Student: The target is a Ppx/GppA phosphatase domain-containing protein from Pseudomonadota, possibly just one domain of it, and the binder is a 91-residue minibinder.

Target sequence: MSITLHIGQEQTTVTSDASTLVLDLGSTRTAHAFFRHTPPTLGELENAIMAVEDEVTRARSLVAGDPTLETTGMAIREIALLAGVRDQPVMELSIEAVERMFDLLAALVQGRPASSAGLPNTREFAATLLILREFMHHLQFAAIRIADTDA

Starting binder: SYQEKLEKVEKIGSEIYEGVMAFIKKAMRKVIAEEPENAAQLLIFLRFKSDELVDLFHEFNAYFKAGNLEGMKKIIELFLEILQEVKDAIN

The predicted pose of the binder on its target:
């Protein structure tokens, strides 16, 4: 049993064989709702975290059967490449790698210089990474498989 | 029955989890609004405790699936310890 996650600009969808759940989260939607600064302030990030948590937990019943998590989305593929996953048709992005990326974002938000070299400096990237991290963390996914849309 | 006890403790533990999480989020909102001098340190602490609580909830649910009532009760004690730590941190 697999679940497909798609983080779009205005919506995030969680799709099983039986149904699709639409979350009111998106790279553009979430960034514009919560982030007025680039990078976001700490307060902006924490407010966004709380809101994203509330939304992603709506998917808890869909994942009760311990499904595998998959995506064909380019946004999540970009995160995987930045995290150092080898560029190949099917990639796997671990929660550990997502957590490291999220820690880099949090360091930028706090004004620490060590992380500036590796991440896109856009609110939309921050929102996408936040949505992915909260989804995987709260729903207990160890990894997400990233398939090629042309495969 | 044992199954009935498991389900009752699962319900109680889940309610406690939700209450502790709600308290942490309320504390976060207060720190954001009031901007105390140590706001950054408090927000980092609160996020760390929120993440710890989620990990414990996953363990709680694993104990429930395994039918381990004693493990579930132990985790509930840890939920309450997190609540007390947060209360102490925000006075």
């Amino acid at each position: 049993m697999s679940i497909t996650l798609h983080i779009g600009q205005e919506q995030t969808t969680v799709t099983s064989d039986a149904s699709t759940l639409v979350l009111d989260l998106g790279s553009t939607r979430t960034a514009h709702a919560f982030f007025r600064h680039t990078p976001p302030t700490l307060g902006e990030l924490e407010n966004a975290i709380m809101a994203v948590e509330d939304e992603v937990t709506r998917a808890r019943s869909l994942v009760a059967g311990d499904p595998t998590l998959e995506t064909t989305g380019m946004a999540i593929r970009e995160i995987a490449l930045l995290a150092g996953v080898r560029d190949q048709p099917v990639m796997e992005l671990s929660i550990e790698a997502v957590e490291r990326m999220f820690d880099l974002l949090a360091a930028l938000v706090q004004g620490r210089p060590a992380s500036s070299a590796g991440l896109p400096n856009t609110r939309e990237f921050a929102a996408t990474l936040l949505i992915l991290r909260e989804f995987m963390h709260h729903l207990q996914f160890a990894a997400i498989r990233i398939a090629d849309t042309d495969a | 029955s044992y199954q009935e006890k498991l389900e009752k403790v699962e319900k109680i533990g889940s309610e406690i989890y939700e209450g502790v999480m709600a308290f942490i989020k309320k504390a976060m909102r207060k720190v954001i609004a009031e901007e105390p001098e140590n706001a950054a340190q408090l927000l980092i602490f609160l996020r760390f405790k929120s993440d710890e609580l989620v990990d414990l909830f996953h363990e709680f649910n694993a104990y429930f699936k395994a039918g381990n009532l004693e493990g579930m009760k132990k985790i509930i004690e840890l939920f309450l310890e997190i609540l007390q730590e947060v209360k102490d941190a925000i006075n």

Where is the site?

Tutor: It is mostly helical, spanning the target's Leu42 to Arg60, Phe102 to Gln110 and Arg133 to His138, with Asp66 and Gln140 in loops. Every structure and binding outcome here comes from computation rather than experiment. Each round mutates the binder and compares the result with the current lead, initially the starting design.

Student: What does F79I do in round 1?

Tutor: It is predicted to diminish binding. Neither Phe nor Ile makes steady target contact from this spot in helix 3. Binder Tyr17 gains a hydrogen bond to target His138, but binder Asp51 and Asp55 lose their contacts with target His137. The smaller side chain may act indirectly, by shifting the binder's helices.

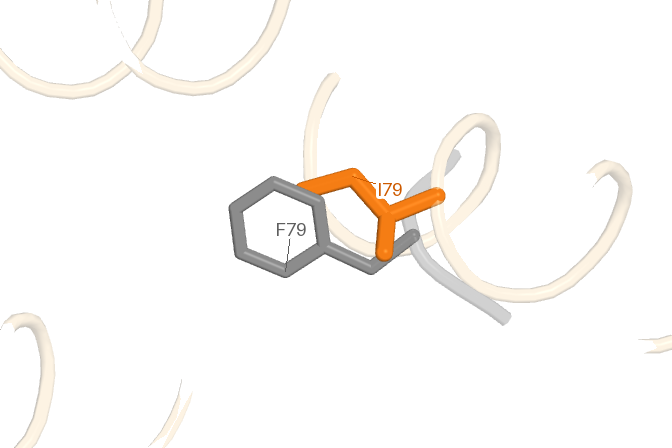
F79I has no target residue close enough to draw; close-ups show old side chains in gray, new ones in orange and target residues in blue. In every panel, a dashed line is a polar contact in that particular model; a bond that most other predictions lack is treated as absent in the text.

Student: Round 2 is R47N. How does it fare?

Tutor: Predicted affinity is far lower. Binder Arg47, in helix 2, lies against target Glu46 and forms a salt bridge with it. With Asn, the binder cannot be placed reliably, probably because a short, neutral amide supplies neither the reach nor the charge.

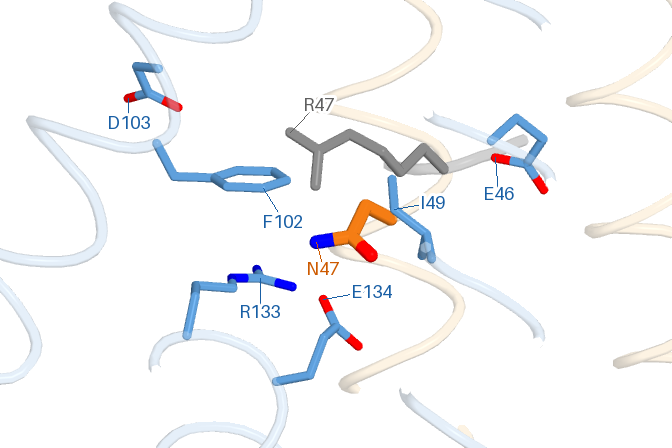
R47N, with target residues including Glu46, Ile49 and Arg133.

Student: And K65Y in round 3?

Tutor: That is a predicted loss. Binder Lys65, in helix 2, pairs with the target's loop residue Asp66, whereas Tyr finds no lasting partner. Binder Asp55 also loses its hydrogen bond to target His137. Positive charge seems useful here.

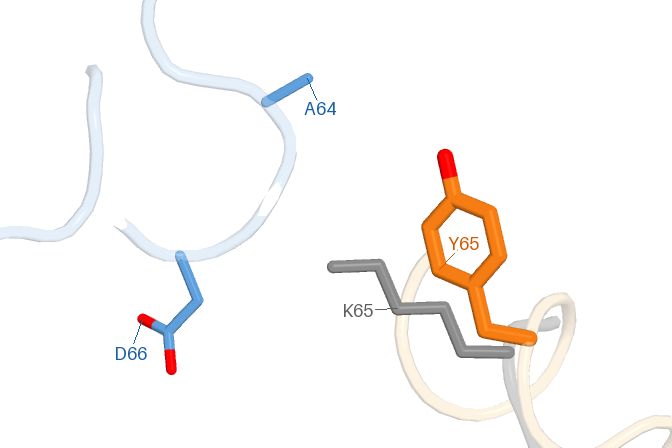
K65Y, with target Ala64 and Asp66.

Student: Round 4 combines V54A and H58L.

Tutor: The pair is strongly disfavored by the calculation. In helix 2, binder Val54 rests on target His137 and His138, and binder His58 on target Gln140. After the change, the binding arrangement is uncertain. Ala offers less packing surface and Leu lacks a polar ring, but their effects cannot be separated.

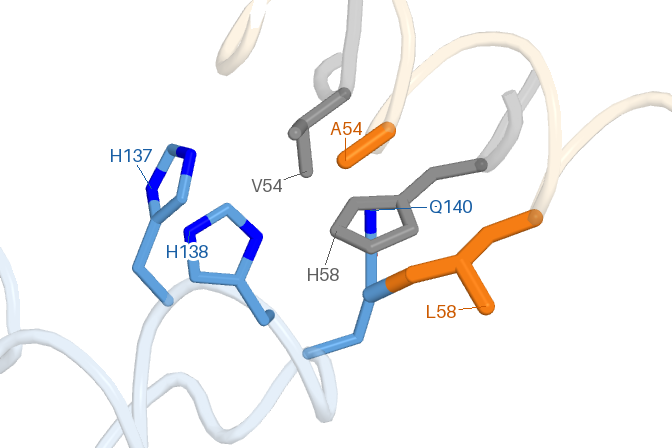
V54A and H58L, with target His137, His138 and Gln140.

Student: What about M28E in round 5?

Tutor: It brings a large predicted loss. Binder Met28, in helix 1, nestles against target Met50, and the Glu variant yields no dependable complex. A plausible cause is negative charge placed near target Glu46.

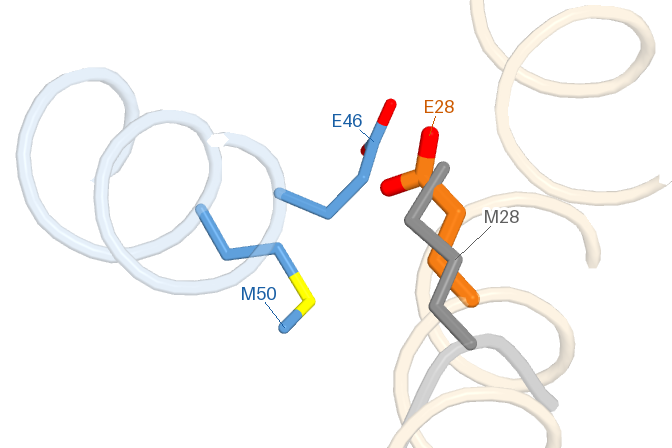
M28E, with target Glu46 and Met50.

Student: How does round 6 go, with L43N?

Tutor: Predicted affinity drops sharply. Binder Leu43, in helix 2, covers target Leu42 and Glu46. Asn leaves the binder's placement unresolved, which suggests that a small polar group is a poor substitute for that hydrophobic packing.

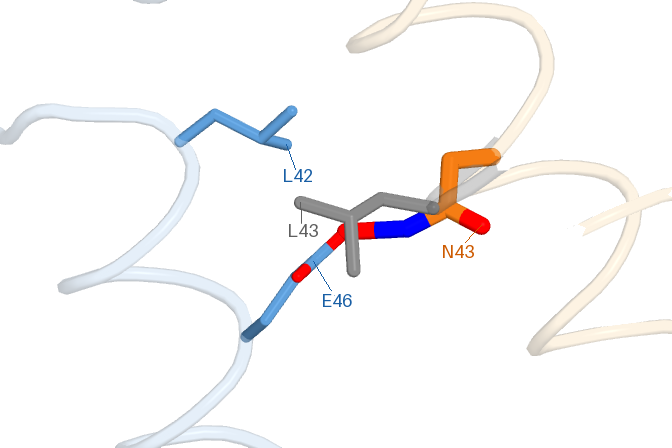
L43N, with target Leu42 and Glu46.

Student: Round 7 tries I32M.

Tutor: The calculation disfavors it. Binder Ile32, in helix 1, only grazes the target, while Met settles against target Gly43 and Asn47. Binder Arg47 also reaches target Ile49, but binder Asp55 loses its hydrogen bond to target His137. Added packing in one place may come at a cost in another.

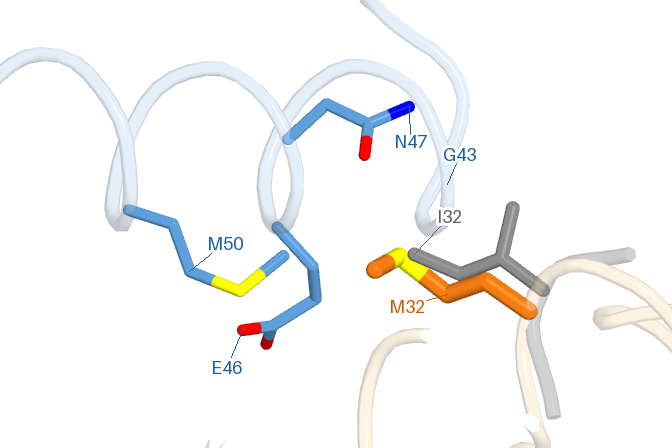
I32M, with target Gly43, Glu46, Asn47 and Met50.

Student: What happens with E18D in round 8?

Tutor: It is predicted to boost binding, and this design becomes the current lead. Binder Glu18, in helix 1, just brushes target Arg60, and the shorter Asp keeps the charge without any steady contact. The contacts do not explain the gain.

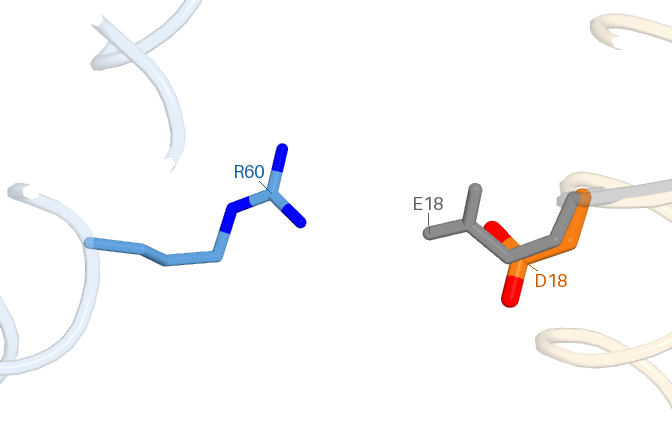
E18D, with target Arg60.

Student: And A40W in round 9?

Tutor: Predicted affinity is much lower. Binder Ala40, in helix 2, lightly touches target Leu42. With Trp, no trustworthy arrangement emerges, perhaps because the bulky ring has no room there.

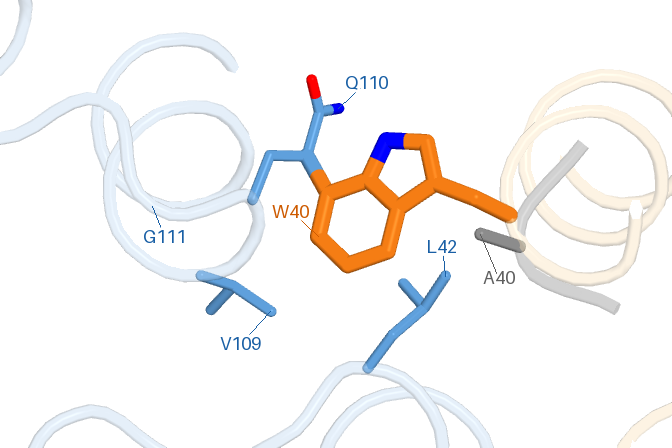
A40W, with target Leu42, Val109, Gln110 and Gly111.

Student: Round 10 pairs R47W with K65R.

Tutor: Together they are predicted to diminish binding greatly. In the current lead, binder Arg47 bridges to target Glu46 and leans on target Ile49, while binder Lys65 pairs with target Asp66. The double mutant has no well-defined placement. Losing Arg47 is the likelier cause, given R47N and the charge that K65R preserves, but neither mutation is tested alone.

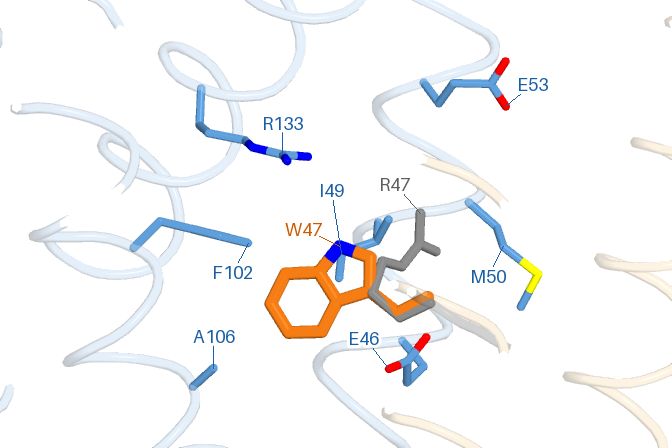
R47W, with target residues including Glu46, Ile49 and Arg133.

Student: What does S50K do in round 11?

Tutor: It gives a large predicted gain and joins E18D in the current lead. Binder Ser50, in helix 2, has no steady target contact. Lys lies along target Glu53 and forms a salt bridge with it, and binder Met28 now touches target Glu46 too. The long, positive side chain apparently reaches an acid that Ser cannot.

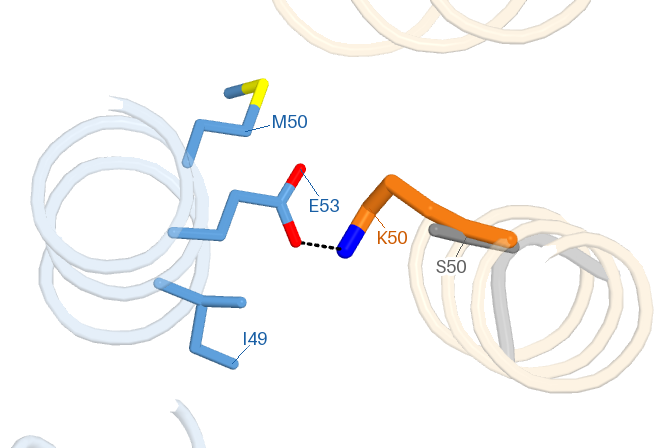
S50K, with target Ile49, Met50 and Glu53.

Student: Round 12 is S14T.

Tutor: Predicted affinity is essentially unchanged, so the current lead stays. Neither small hydroxyl side chain engages the target from this position in helix 1.

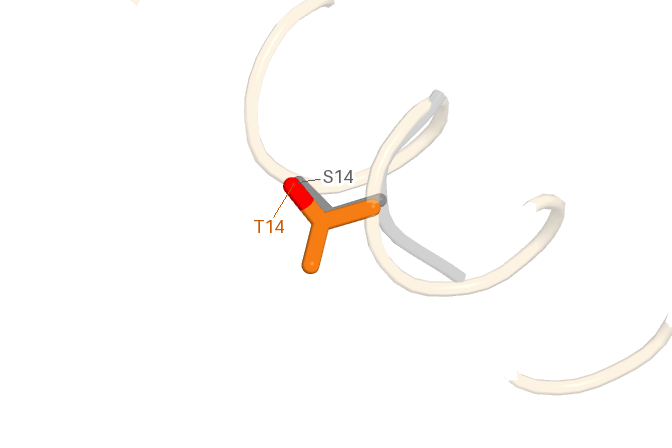
S14T, with no target residue close enough to draw.

Student: How about E85Q in round 13?

Tutor: The calculation is about neutral on it, and it is not kept. This helix 3 position makes no steady target contact either way, which may be why removing its charge matters little.

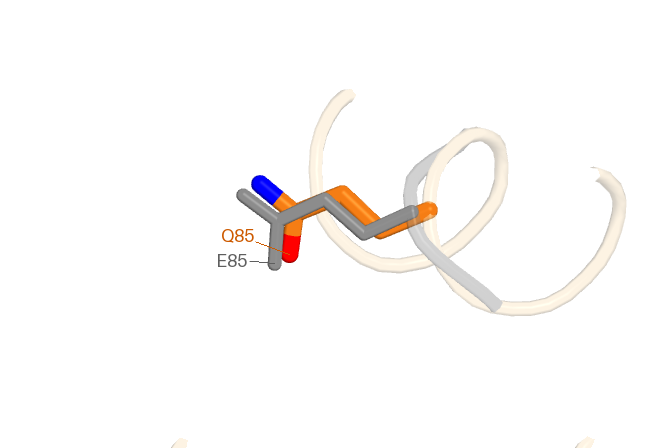
E85Q, with no target residue close enough to draw.

Student: Round 14 puts I32M together with L43M.

Tutor: The result is a large predicted loss. Binder Met32 presses on target Glu46, Asn47 and Met50, but binder Met43 keeps only target Glu46, giving up Leu42. Binder Met28 also leaves target Glu46. Nearby, binder Pro36 meets target Gly43, and binder Glu37 hydrogen-bonds to the backbone of target Leu42. Losing the leucine-to-leucine packing would fit the L43N result, though I32M is also disfavored alone, so both may contribute.

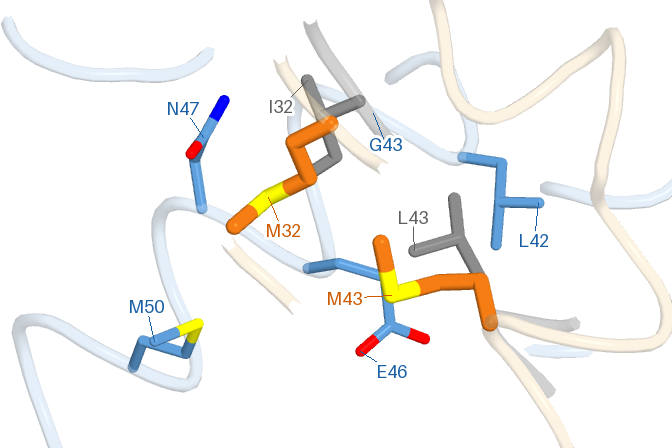
I32M and L43M, with target Leu42, Gly43, Glu46, Asn47 and Met50.

Student: And M21L in round 15?

Tutor: Predicted affinity is lower. From helix 1, both Met and Leu only skim target Glu53, but binder His58 loses a hydrogen bond to the backbone of target His138. The branched side chain may nudge helix 2.

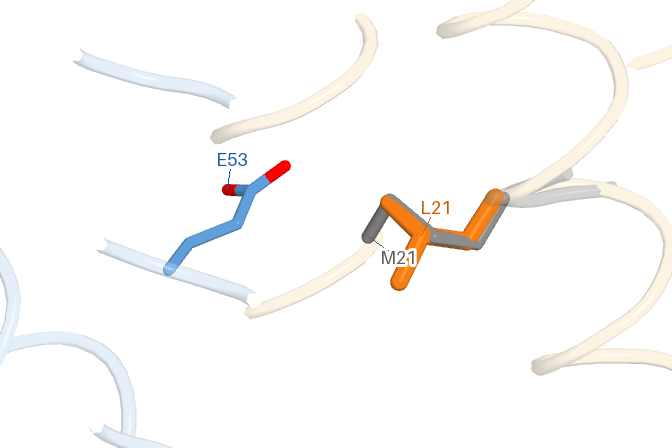
M21L, with target Glu53.

Student: Round 16 combines M28K and K73F.

Tutor: The pair is favored by the calculation and enters the current lead. Binder Lys28 keeps Met28's packing against target Met50 and turns the contact with target Glu46 into a salt bridge. Position 73, in helix 3, makes no steady target contact as Lys or Phe. Binder Ile44 gains target Leu42 and binder Arg47 gains target Ile49, although binder Lys25 stops resting on target Glu53 and binder Lys50 comes near the like-charged target Arg133. The new salt bridge is an appealing explanation, given the opposite result for M28E, but K73F could contribute.

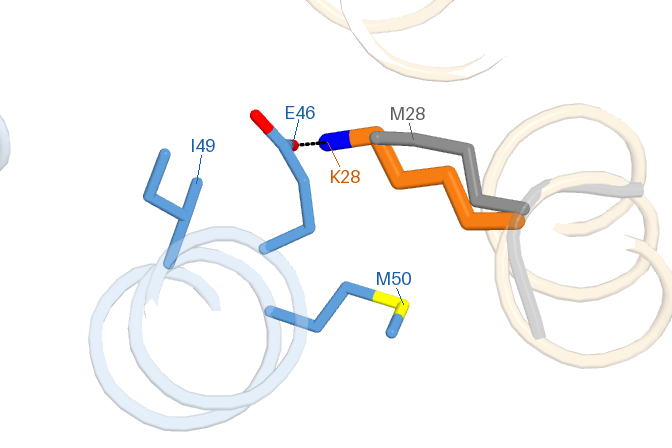
M28K, with target Glu46, Ile49 and Met50.

Student: Which design is best overall?

Tutor: The one carrying E18D, M28K, S50K and K73F. Its predicted affinity is far higher than the starting design's, and its interface is modelled with confidence.

Final binder: SYQEKLEKVEKIGSEIYDGVMAFIKKAKRKVIAEEPENAAQLLIFLRFKKDELVDLFHEFNAYFKAGNLEGMFKIIELFLEILQEVKDAIN

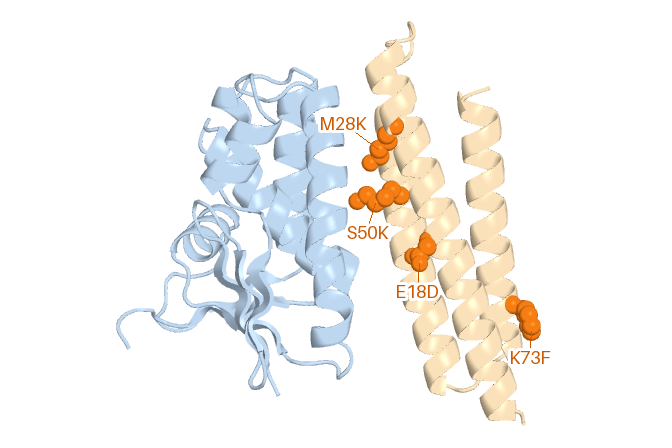
The whole final complex, with the target in pale blue, the binder in pale orange and side chains that differ from the start as orange spheres.

Student: So what does this target want from a binder?

Tutor: The predictions favor long, positive side chains facing its acids. Binder Arg47 and Lys28 pair with target Glu46, binder Lys50 with target Glu53 and Glu134, binder Lys25 with target Asp54, and binder Lys65 with target Asp66.

They also favor hydrophobic packing, with binder Leu43 and Ile44 on target Leu42, and binder Val54 on target His137 and His138. The hydrocarbon stems of binder Lys25, Lys28 and Arg29 can cover target Met50. Among polar contacts, the favored design pairs binder Asp51 with target Arg133, and hydrogen-bonds binder Asp55 and His58 to target His137.

On the binder, the predictions argue against an acid at 28, Trp at 40, Asn at 43, losing the charge at 47 or 65, and changing 54 and 58 together to Ala and Leu. Even the mild-looking M21L, I32M and F79I are disfavored, each accompanied by the loss of a hydrogen bond to the target's histidine patch.